The target is prephenate dehydratase from Leifsonia xyli subsp. xyli, possibly just one domain of it: MELHNTVEDAVAALDNPGEAVMACAAYPALHNVVFQNLGTLTIVDAFLMPTHSMISATRPGTDPDDIVTYAAHPAPQSLVPKSAQWTPSTSKSQAASDCAEGRTDACITTSAAAERYGLVTIEDHGPVDMPFTLHAAPSSRHN

The starting binder is a 64-residue minibinder: NEVEIERVEIERYGDDYLRVTIEFSYGGRRYRLIVVLPADVDEEWIREMVPYFAERYARWLERQ

Modelled complex:
Amino acid sequence: MELHNTVEDAVAALDNPGEAVMACAAYPALHNVVFQNLGTLTIVDAFLMPTHSMISATRPGTDPDDIVTYAAHPAPQSLVPKSAQWTPSTSKSQAASDCAEGRTDACITTSAAAERYGLVTIEDHGPVDMPFTLHAAPSSRHN
Amino acid sequence: NEVEIERVEIERYGDDYLRVTIEFSYGGRRYRLIVVLPADVDEEWIREMVPYFAERYARWLERQ
Repeated sequence: MELHNTVEDAVAALDNPGEAVMACAAYPALHNVVFQNLGTLTIVDAFLMPTHSMISATRPGTDPDDIVTYAAHPAPQSLVPKSAQWTPSTSKSQAASDCAEGRTDACITTSAAAERYGLVTIEDHGPVDMPFTLHAAPSSRHN
Repeated sequence: NEVEIERVEIERYGDDYLRVTIEFSYGGRRYRLIVVLPADVDEEWIREMVPYFAERYARWLERQ
């Protein structure tokens, strides 16, 4: 069985009041998690967390006119130019590695990964703010 | 009171997610926080953010 119900499984694994689950709001079934656990869990905090900037990057010295292929994880695939060929990568770091090792001409990756692999920025798309929710047992001492 | 991180486990959870288990002490008690993240999140970022995630939970615990 595929483990597509990651937050649901984490919630089901909670067995004492000193445990909680924090979920990224991109989780598709977050609505169901909330309503299926009424009375046992509630959202007790919500916040934005900036991630590293998403960038388009290439090897130093690459002629922009020679860029045909982009390595990218499916999640930020929309940042790949429509005129380019998308080559799927398993992670943002793998996309940077694919570009650095010559498997593609460019990549969509994080600024941290690009720095690690010695890539240069084509375009900086900025940090991605990701919302998070904290799910914990309701307080019994509500005043 | 300070958050003391005692254990961090990062494991792939299917194709789409990472499961980060954070065990920490706060106020003389032990806690476990499970953070579910997209699979493409950089492990270096995760390690930087572990104390922040734990402190968000600890802050809520302090208000209880």

The binder's third strand pairs with the target backbone from Gly18 to Cys24. Its helix lies across target Met22, Phe47, Met49 and Leu134, while its first two strands reach toward target Thr6. All structures and binding effects here are computed, not measured, and could be mistaken.

## Design 1: Y31R/D40N

Binder Tyr31 rests on target Gly18, and Asp40 lies against target His73 and forms a salt bridge with Lys92. Predicted affinity is about level with the start, which remains the current lead. Both new residues only graze the target, so the Lys92 bridge looks dispensable.

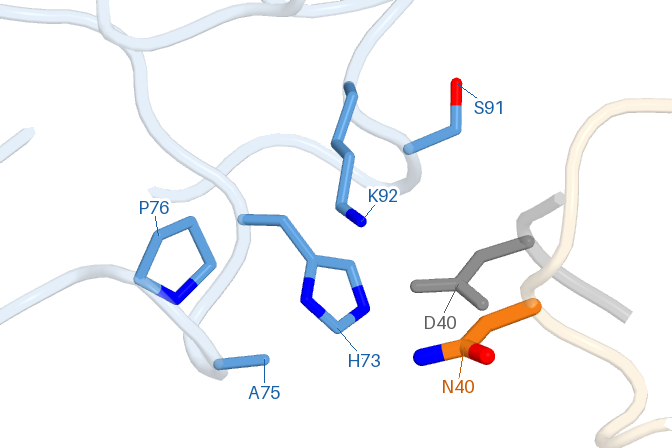
D40N near target His73 and Lys92, with the old side chain gray, the new one orange and target residues blue. The close-ups each come from a single predicted structure, whose polar contacts are dashed; some don't hold up in repeat predictions, and the text doesn't count them.

## Design 2: D40E/R56Y

Asp40 changes again, along with binder Arg56, which pairs with target Asp45 and leans on Phe47. Introducing D40E/R56Y is predicted to lower binding. The model cannot place this variant reliably, so blaming the lost charge at 56 is only a guess.

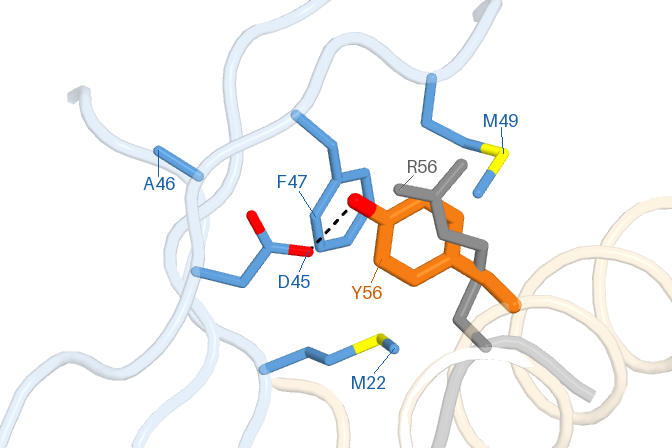
R56Y near target Asp45 and Phe47.

## Design 3: Y13L/D16E

Binder Tyr13 contacts target Thr6 and hydrogen-bonds to Asp9; Asp16 brushes target His4. Modelled recognition roughly equals the current lead's, and the lead stays. Leu13 makes only glancing contact and Glu16 nothing lasting, suggesting the tyrosine's hydrogen bond contributes little.

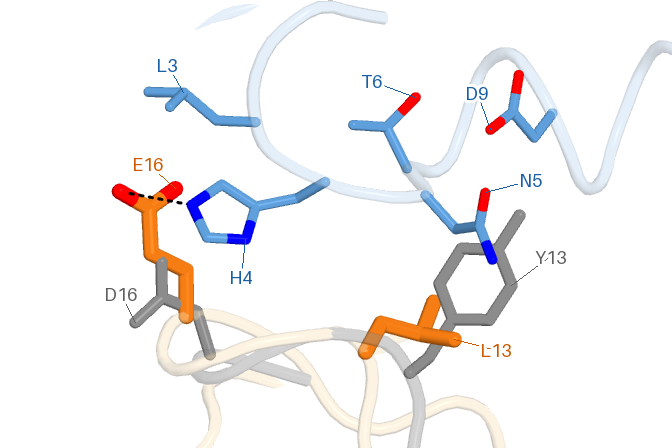
Y13L/D16E near target His4, Thr6 and Asp9.

## Design 4: D40H/F53Y

Besides Asp40, this changes binder Phe53, which sits among target Met22, Phe47, Met49 and Phe132. The variant is predicted to bind much like the current lead and is set aside. His40 skims Lys92, and Tyr53 keeps only the methionines, which may be the partners that matter.

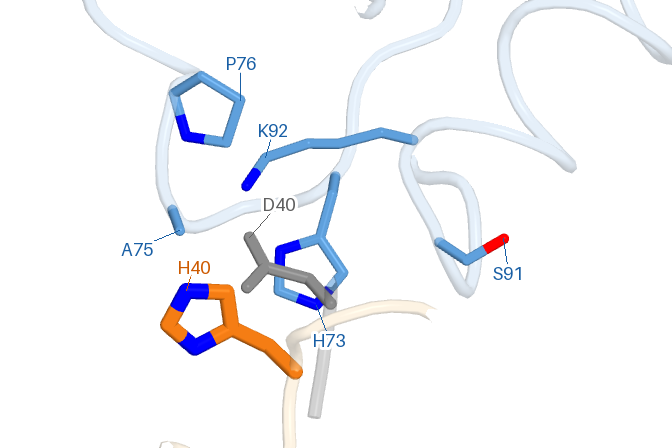
D40H near target His73 and Lys92.

## Design 5: Y13A/V41L

Binder Tyr13, against target Thr6 and Asp9, is trimmed, while Val41 has no persistent target contact. The binder bearing Y13A/V41L is expected to stick better and becomes the current lead. Ala13 still touches Thr6 and Leu41 finds no stable partner, so the contacts leave the gain unexplained.

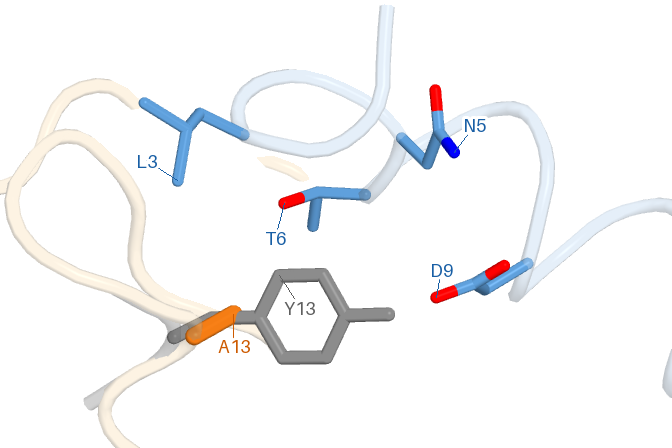
Y13A near target Thr6 and Asp9.

## Design 6: V35L/Y57I

Binder Val35 touches target Met22; Tyr57 covers target Glu19, Ala20 and Leu134 and hydrogen-bonds to the Glu19 backbone. Predicted affinity falls. Leu35 keeps Met22, but Ile57 loses Glu19, and binder Arg32 loses its backbone bond to Gly18. The missing hydroxyl may loosen this end, though Leu35 could share the blame.

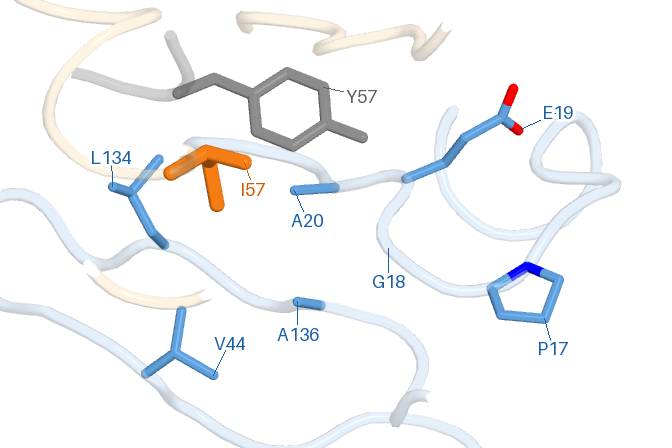
Y57I near target Glu19, Ala20 and Leu134.

## Design 7: L33W/D42W

Binder Leu33 nestles against target Ala20, Val21 and Met22, while Asp42 lies loosely near target His52 and Arg116. Introducing L33W/D42W lowers predicted binding. Trp33 reaches Leu134 and Trp42 hydrogen-bonds to His52, but the binder shifts, and its Trp45 and Tyr57 lose hydrogen bonds to the target backbone. The added bulk probably does not fit.

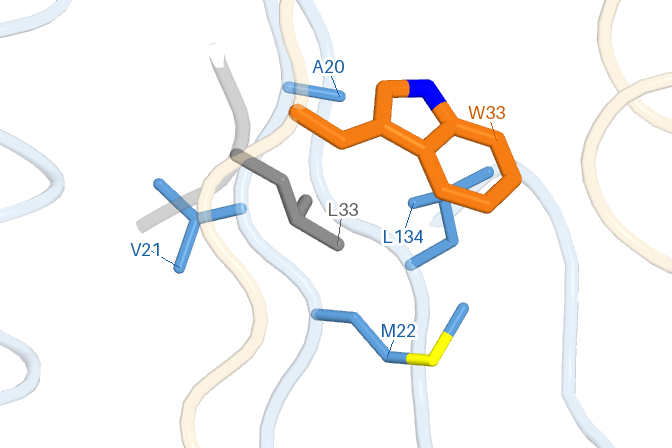
L33W near target Ala20, Met22 and Leu134.

## Design 8: L33H/P38L

Leu33 changes again, with binder Pro38, which grazes target Cys24. Modelled recognition is poorer than in the current lead. His33 hydrogen-bonds to the Ala20 backbone but loses Val21, as tryptophan did, and Leu38 makes no lasting contact. A ring may suit this nonpolar spot less well than leucine.

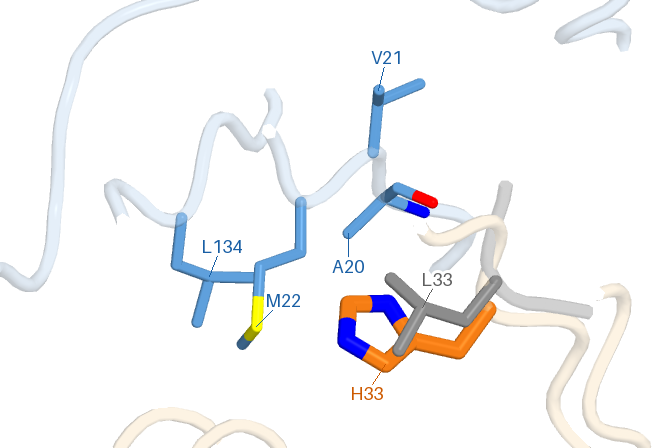
L33H near target Ala20, Val21 and Met22.

## Design 9: Y17N/V36Y

Binder Tyr17 lies on target Thr6 and Tyr27, and Val36 on target Thr6 and Val7. The variant is predicted to be a weaker binder. Tyr36 adds Ala10 and Val21, but binder Ile34 loses Ala10, and Asn17 hardly reaches the target. Crowding at 36 or the missing ring at 17 could be responsible.

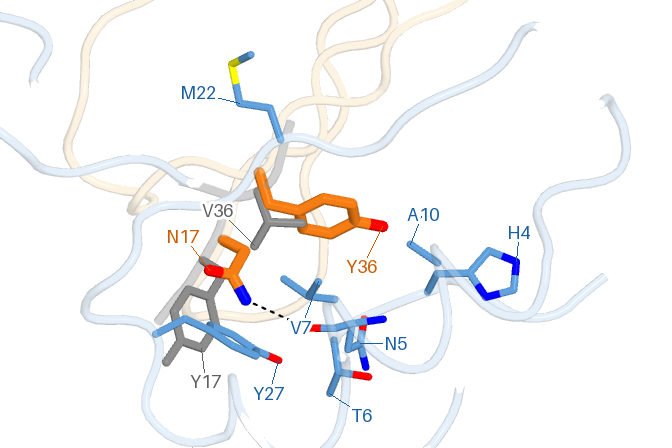
V36Y/Y17N near target Thr6, Val7 and Tyr27.

## Design 10: R56N/W60Q

Binder Arg56 pairs with target Asp45, and Trp60 covers target Val44 and Ala136. The binder bearing R56N/W60Q is expected to stick less well. Both amides hydrogen-bond to Asp45, apparently a poor exchange for a salt bridge and a broad nonpolar ring.

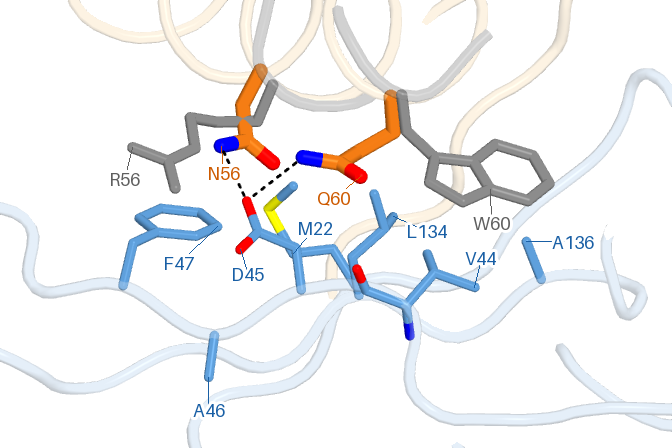
R56N/W60Q near target Val44, Asp45 and Phe47.

## Design 11: A13K/Y17W

Binder Ala13 and Tyr17 both touch target Thr6, and Tyr17 also meets Tyr27. Predicted affinity rises, making this the current lead. Lys13 keeps Thr6, while Trp17 retains both partners and adds target Pro28. The larger ring is a plausible cause, although the two mutations are not separated.

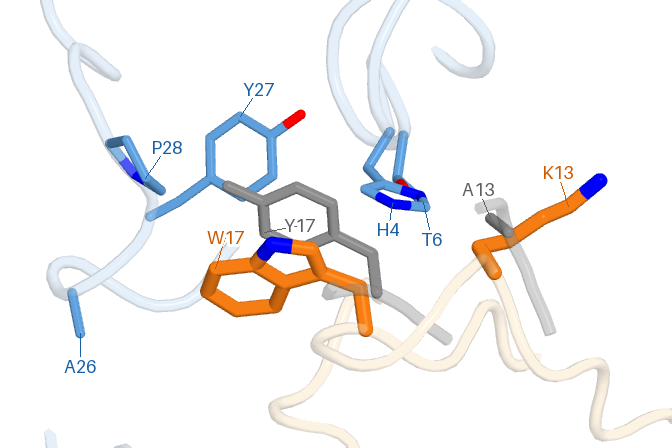
Y17W/A13K near target Thr6, Tyr27 and Pro28.

## Design 12: K13R/L41Y

Binder Lys13 rests on target Thr6, and Leu41 brushes target Thr51. Introducing K13R/L41Y leaves predicted binding about the same, and the lead stands. Arg13 gains a salt bridge to target Asp9, and Tyr41 skims Met49 and Phe132. Again, engaging Asp9 brings no evident benefit.

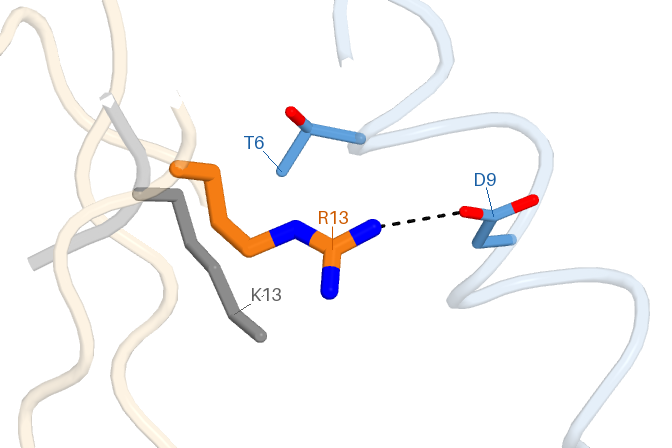
K13R near target Thr6 and Asp9.

## Design 13: G14M/L61M

Binder Gly14 just reaches target His4, and Leu61 has no regular partner. Modelled recognition matches the current lead's, and neither mutation is kept. Met14 makes no lasting contact and Met61 grazes target Pro17, so both positions seem peripheral.

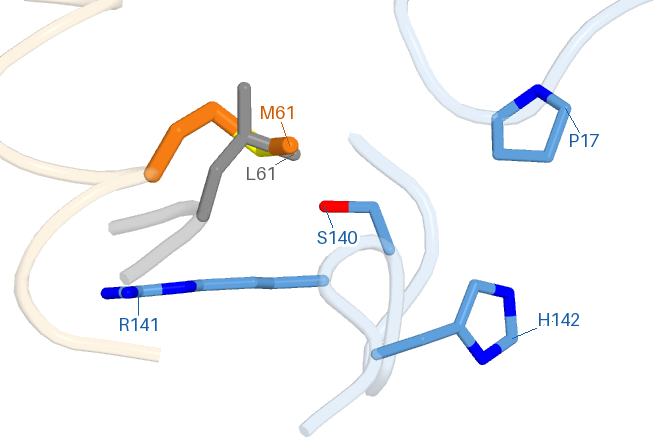
L61M near target Pro17.

## Design 14: D16E/R32V

Binder Asp16 has no stable contact; Arg32 makes backbone bonds to target Gly18 and Ala20 and a salt bridge with Glu19. The variant is predicted to bind about as well as the current lead, which stays. Glu16 remains unengaged, and Val32 keeps the backbone bonds and still touches Glu19, so the charge appears unnecessary.

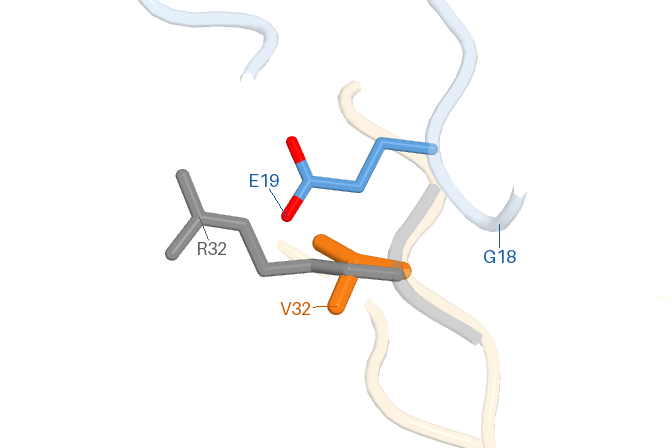
R32V near target Gly18 and Glu19.

## Design 15: D42T/F53M

Binder Asp42 now hydrogen-bonds to target Ser93 and Thr110 and pairs with Arg116; Phe53 contacts target Met22, Phe47 and Met49. The binder bearing D42T/F53M is expected to stick better and becomes the current lead. Thr42 lies against target His52 and bonds to it through the backbone, Met53 keeps both methionines, and binder Leu41 settles onto target Thr51. A better-seated loop, a more flexible side chain at 53, or both may explain it.

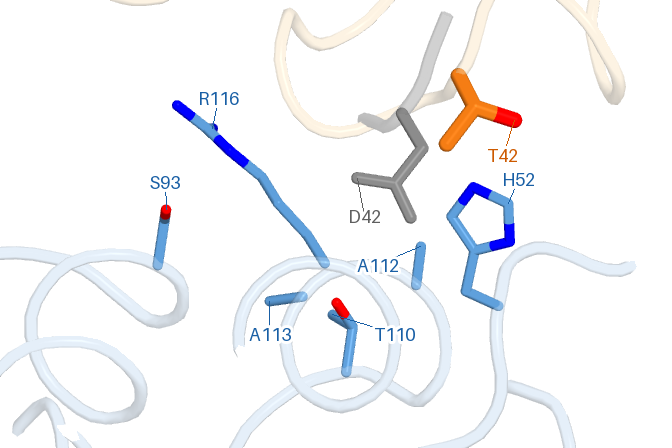
D42T near target His52, Ser93, Thr110 and Arg116.

## Design 16: V35I/V36L

Binder Val35 touches target Met22, and Val36 touches target Thr6, Val7 and Tyr27. Predicted affinity drops. The backbone pairing survives and Ile35 keeps Met22, but Leu36 loses Tyr27 and binder Trp17 loses Thr6. Every enlargement of either valine has come with a predicted loss, suggesting little spare room.

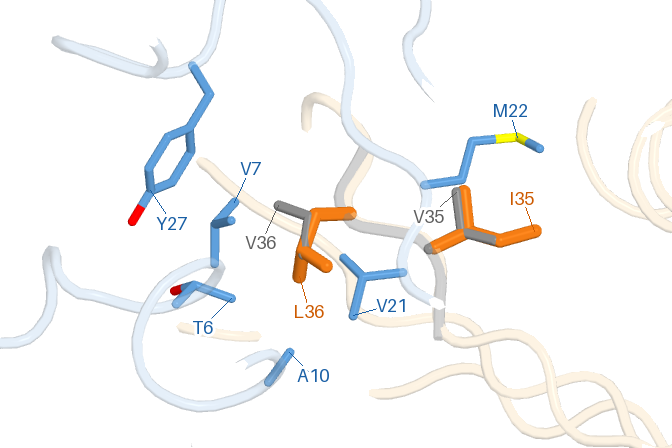
V36L/V35I near target Thr6, Val7, Met22 and Tyr27.

## Design 17: L37T/D40S

Binder Leu37 lies on target Phe132, and Asp40 pairs with target Lys92. Introducing L37T/D40S is predicted to lower binding. Thr37 still touches Phe132, Ser40 meets Thr110, and binder Thr42 no longer rests against His52. Since earlier designs tolerated losing the Lys92 bridge, the smaller, more polar residue at 37 is the likelier cause.

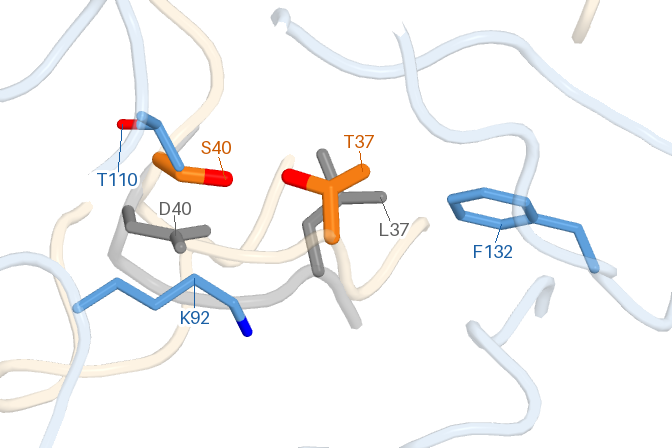
D40S/L37T near target Lys92, Thr110 and Phe132.

## Design 18: R32P/Q64N

Binder Arg32 bonds to target Gly18, Glu19 and Ala20, and Gln64 to target Ser139. Modelled recognition is about equal to the current lead's, so the lead is unchanged. Pro32 loses the salt bridge and both backbone bonds, while Asn64 holds Ser139 through its backbone. A new bond from binder Tyr57 to the Gly18 backbone may compensate.

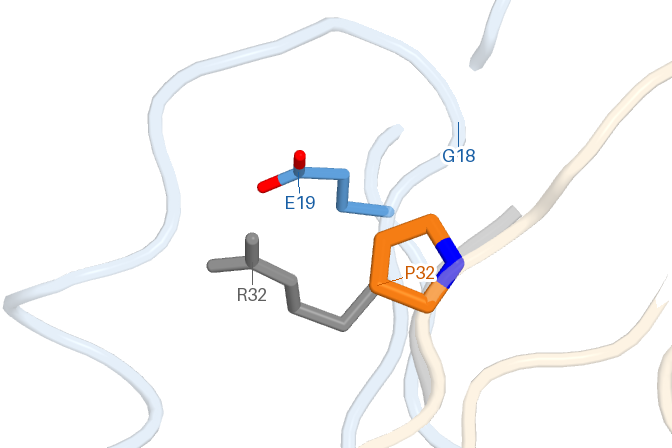
R32P near target Gly18 and Glu19.

## Design 19: K13H/R56W

Binder Lys13 touches target Thr6, and Arg56 engages target Asp45 and Phe47. The variant is predicted to be a weaker binder. His13 adds His4 and a hydrogen bond to Thr6. Trp56 lies on Phe47 and Met49 without the salt bridge, and binder Tyr52 loses both those target residues. Since position 13 has accepted varied residues, Trp56 is the likelier cause.

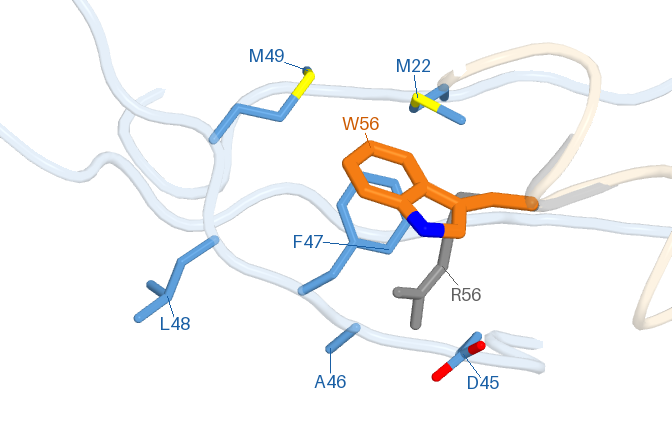
R56W near target Asp45, Phe47 and Met49.

## What the target wants

The best binder is design 15, carrying Y13K/Y17W/V41L/D42T/F53M relative to the start: NEVEIERVEIERKGDDWLRVTIEFSYGGRRYRLIVVLPADLTEEWIREMVPYMAERYARWLERQ

Its modelled interface is confident, and it is predicted to bind far better than the starting design.

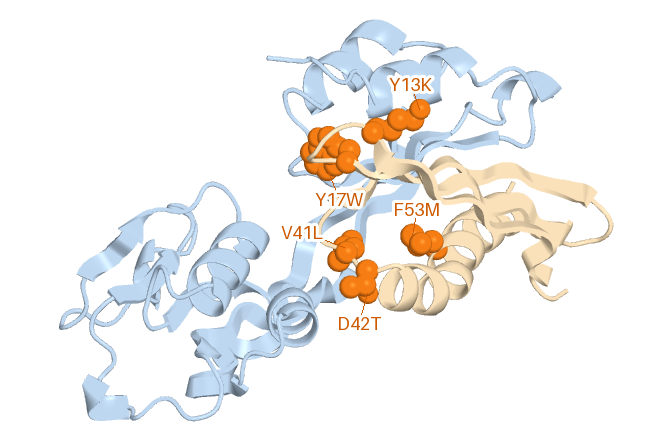
The whole final complex, with the target pale blue, the binder pale orange and side chains that differ from the start as orange spheres.

Mutations always came in pairs, so individual preferences are inferences. The predictions favor a binder strand paired with target Ala20 to Cys24 and lined with aliphatic residues: Leu33, Ile34, Val35, Val36 and Leu37. Beside it they favor a large aromatic at 17, against target Tyr27 and Pro28, and a compact threonine at 42, by target His52.

On the binder helix, the favored pattern is Met53 against the target methionines, Arg56 facing target Asp45, and aromatic Tyr57 and Trp60 over the nonpolar surface nearby. Trp45 and Tyr52 also contact the target but were never varied.

Binder positions 13 and 32 look permissive, and salt bridges to target Asp9, Glu19 and Lys92 seem optional. The predictions argue against rings at 33, larger residues at 35 and 36, a small polar residue at 37, and replacing Arg56, even when the substitute makes new contacts.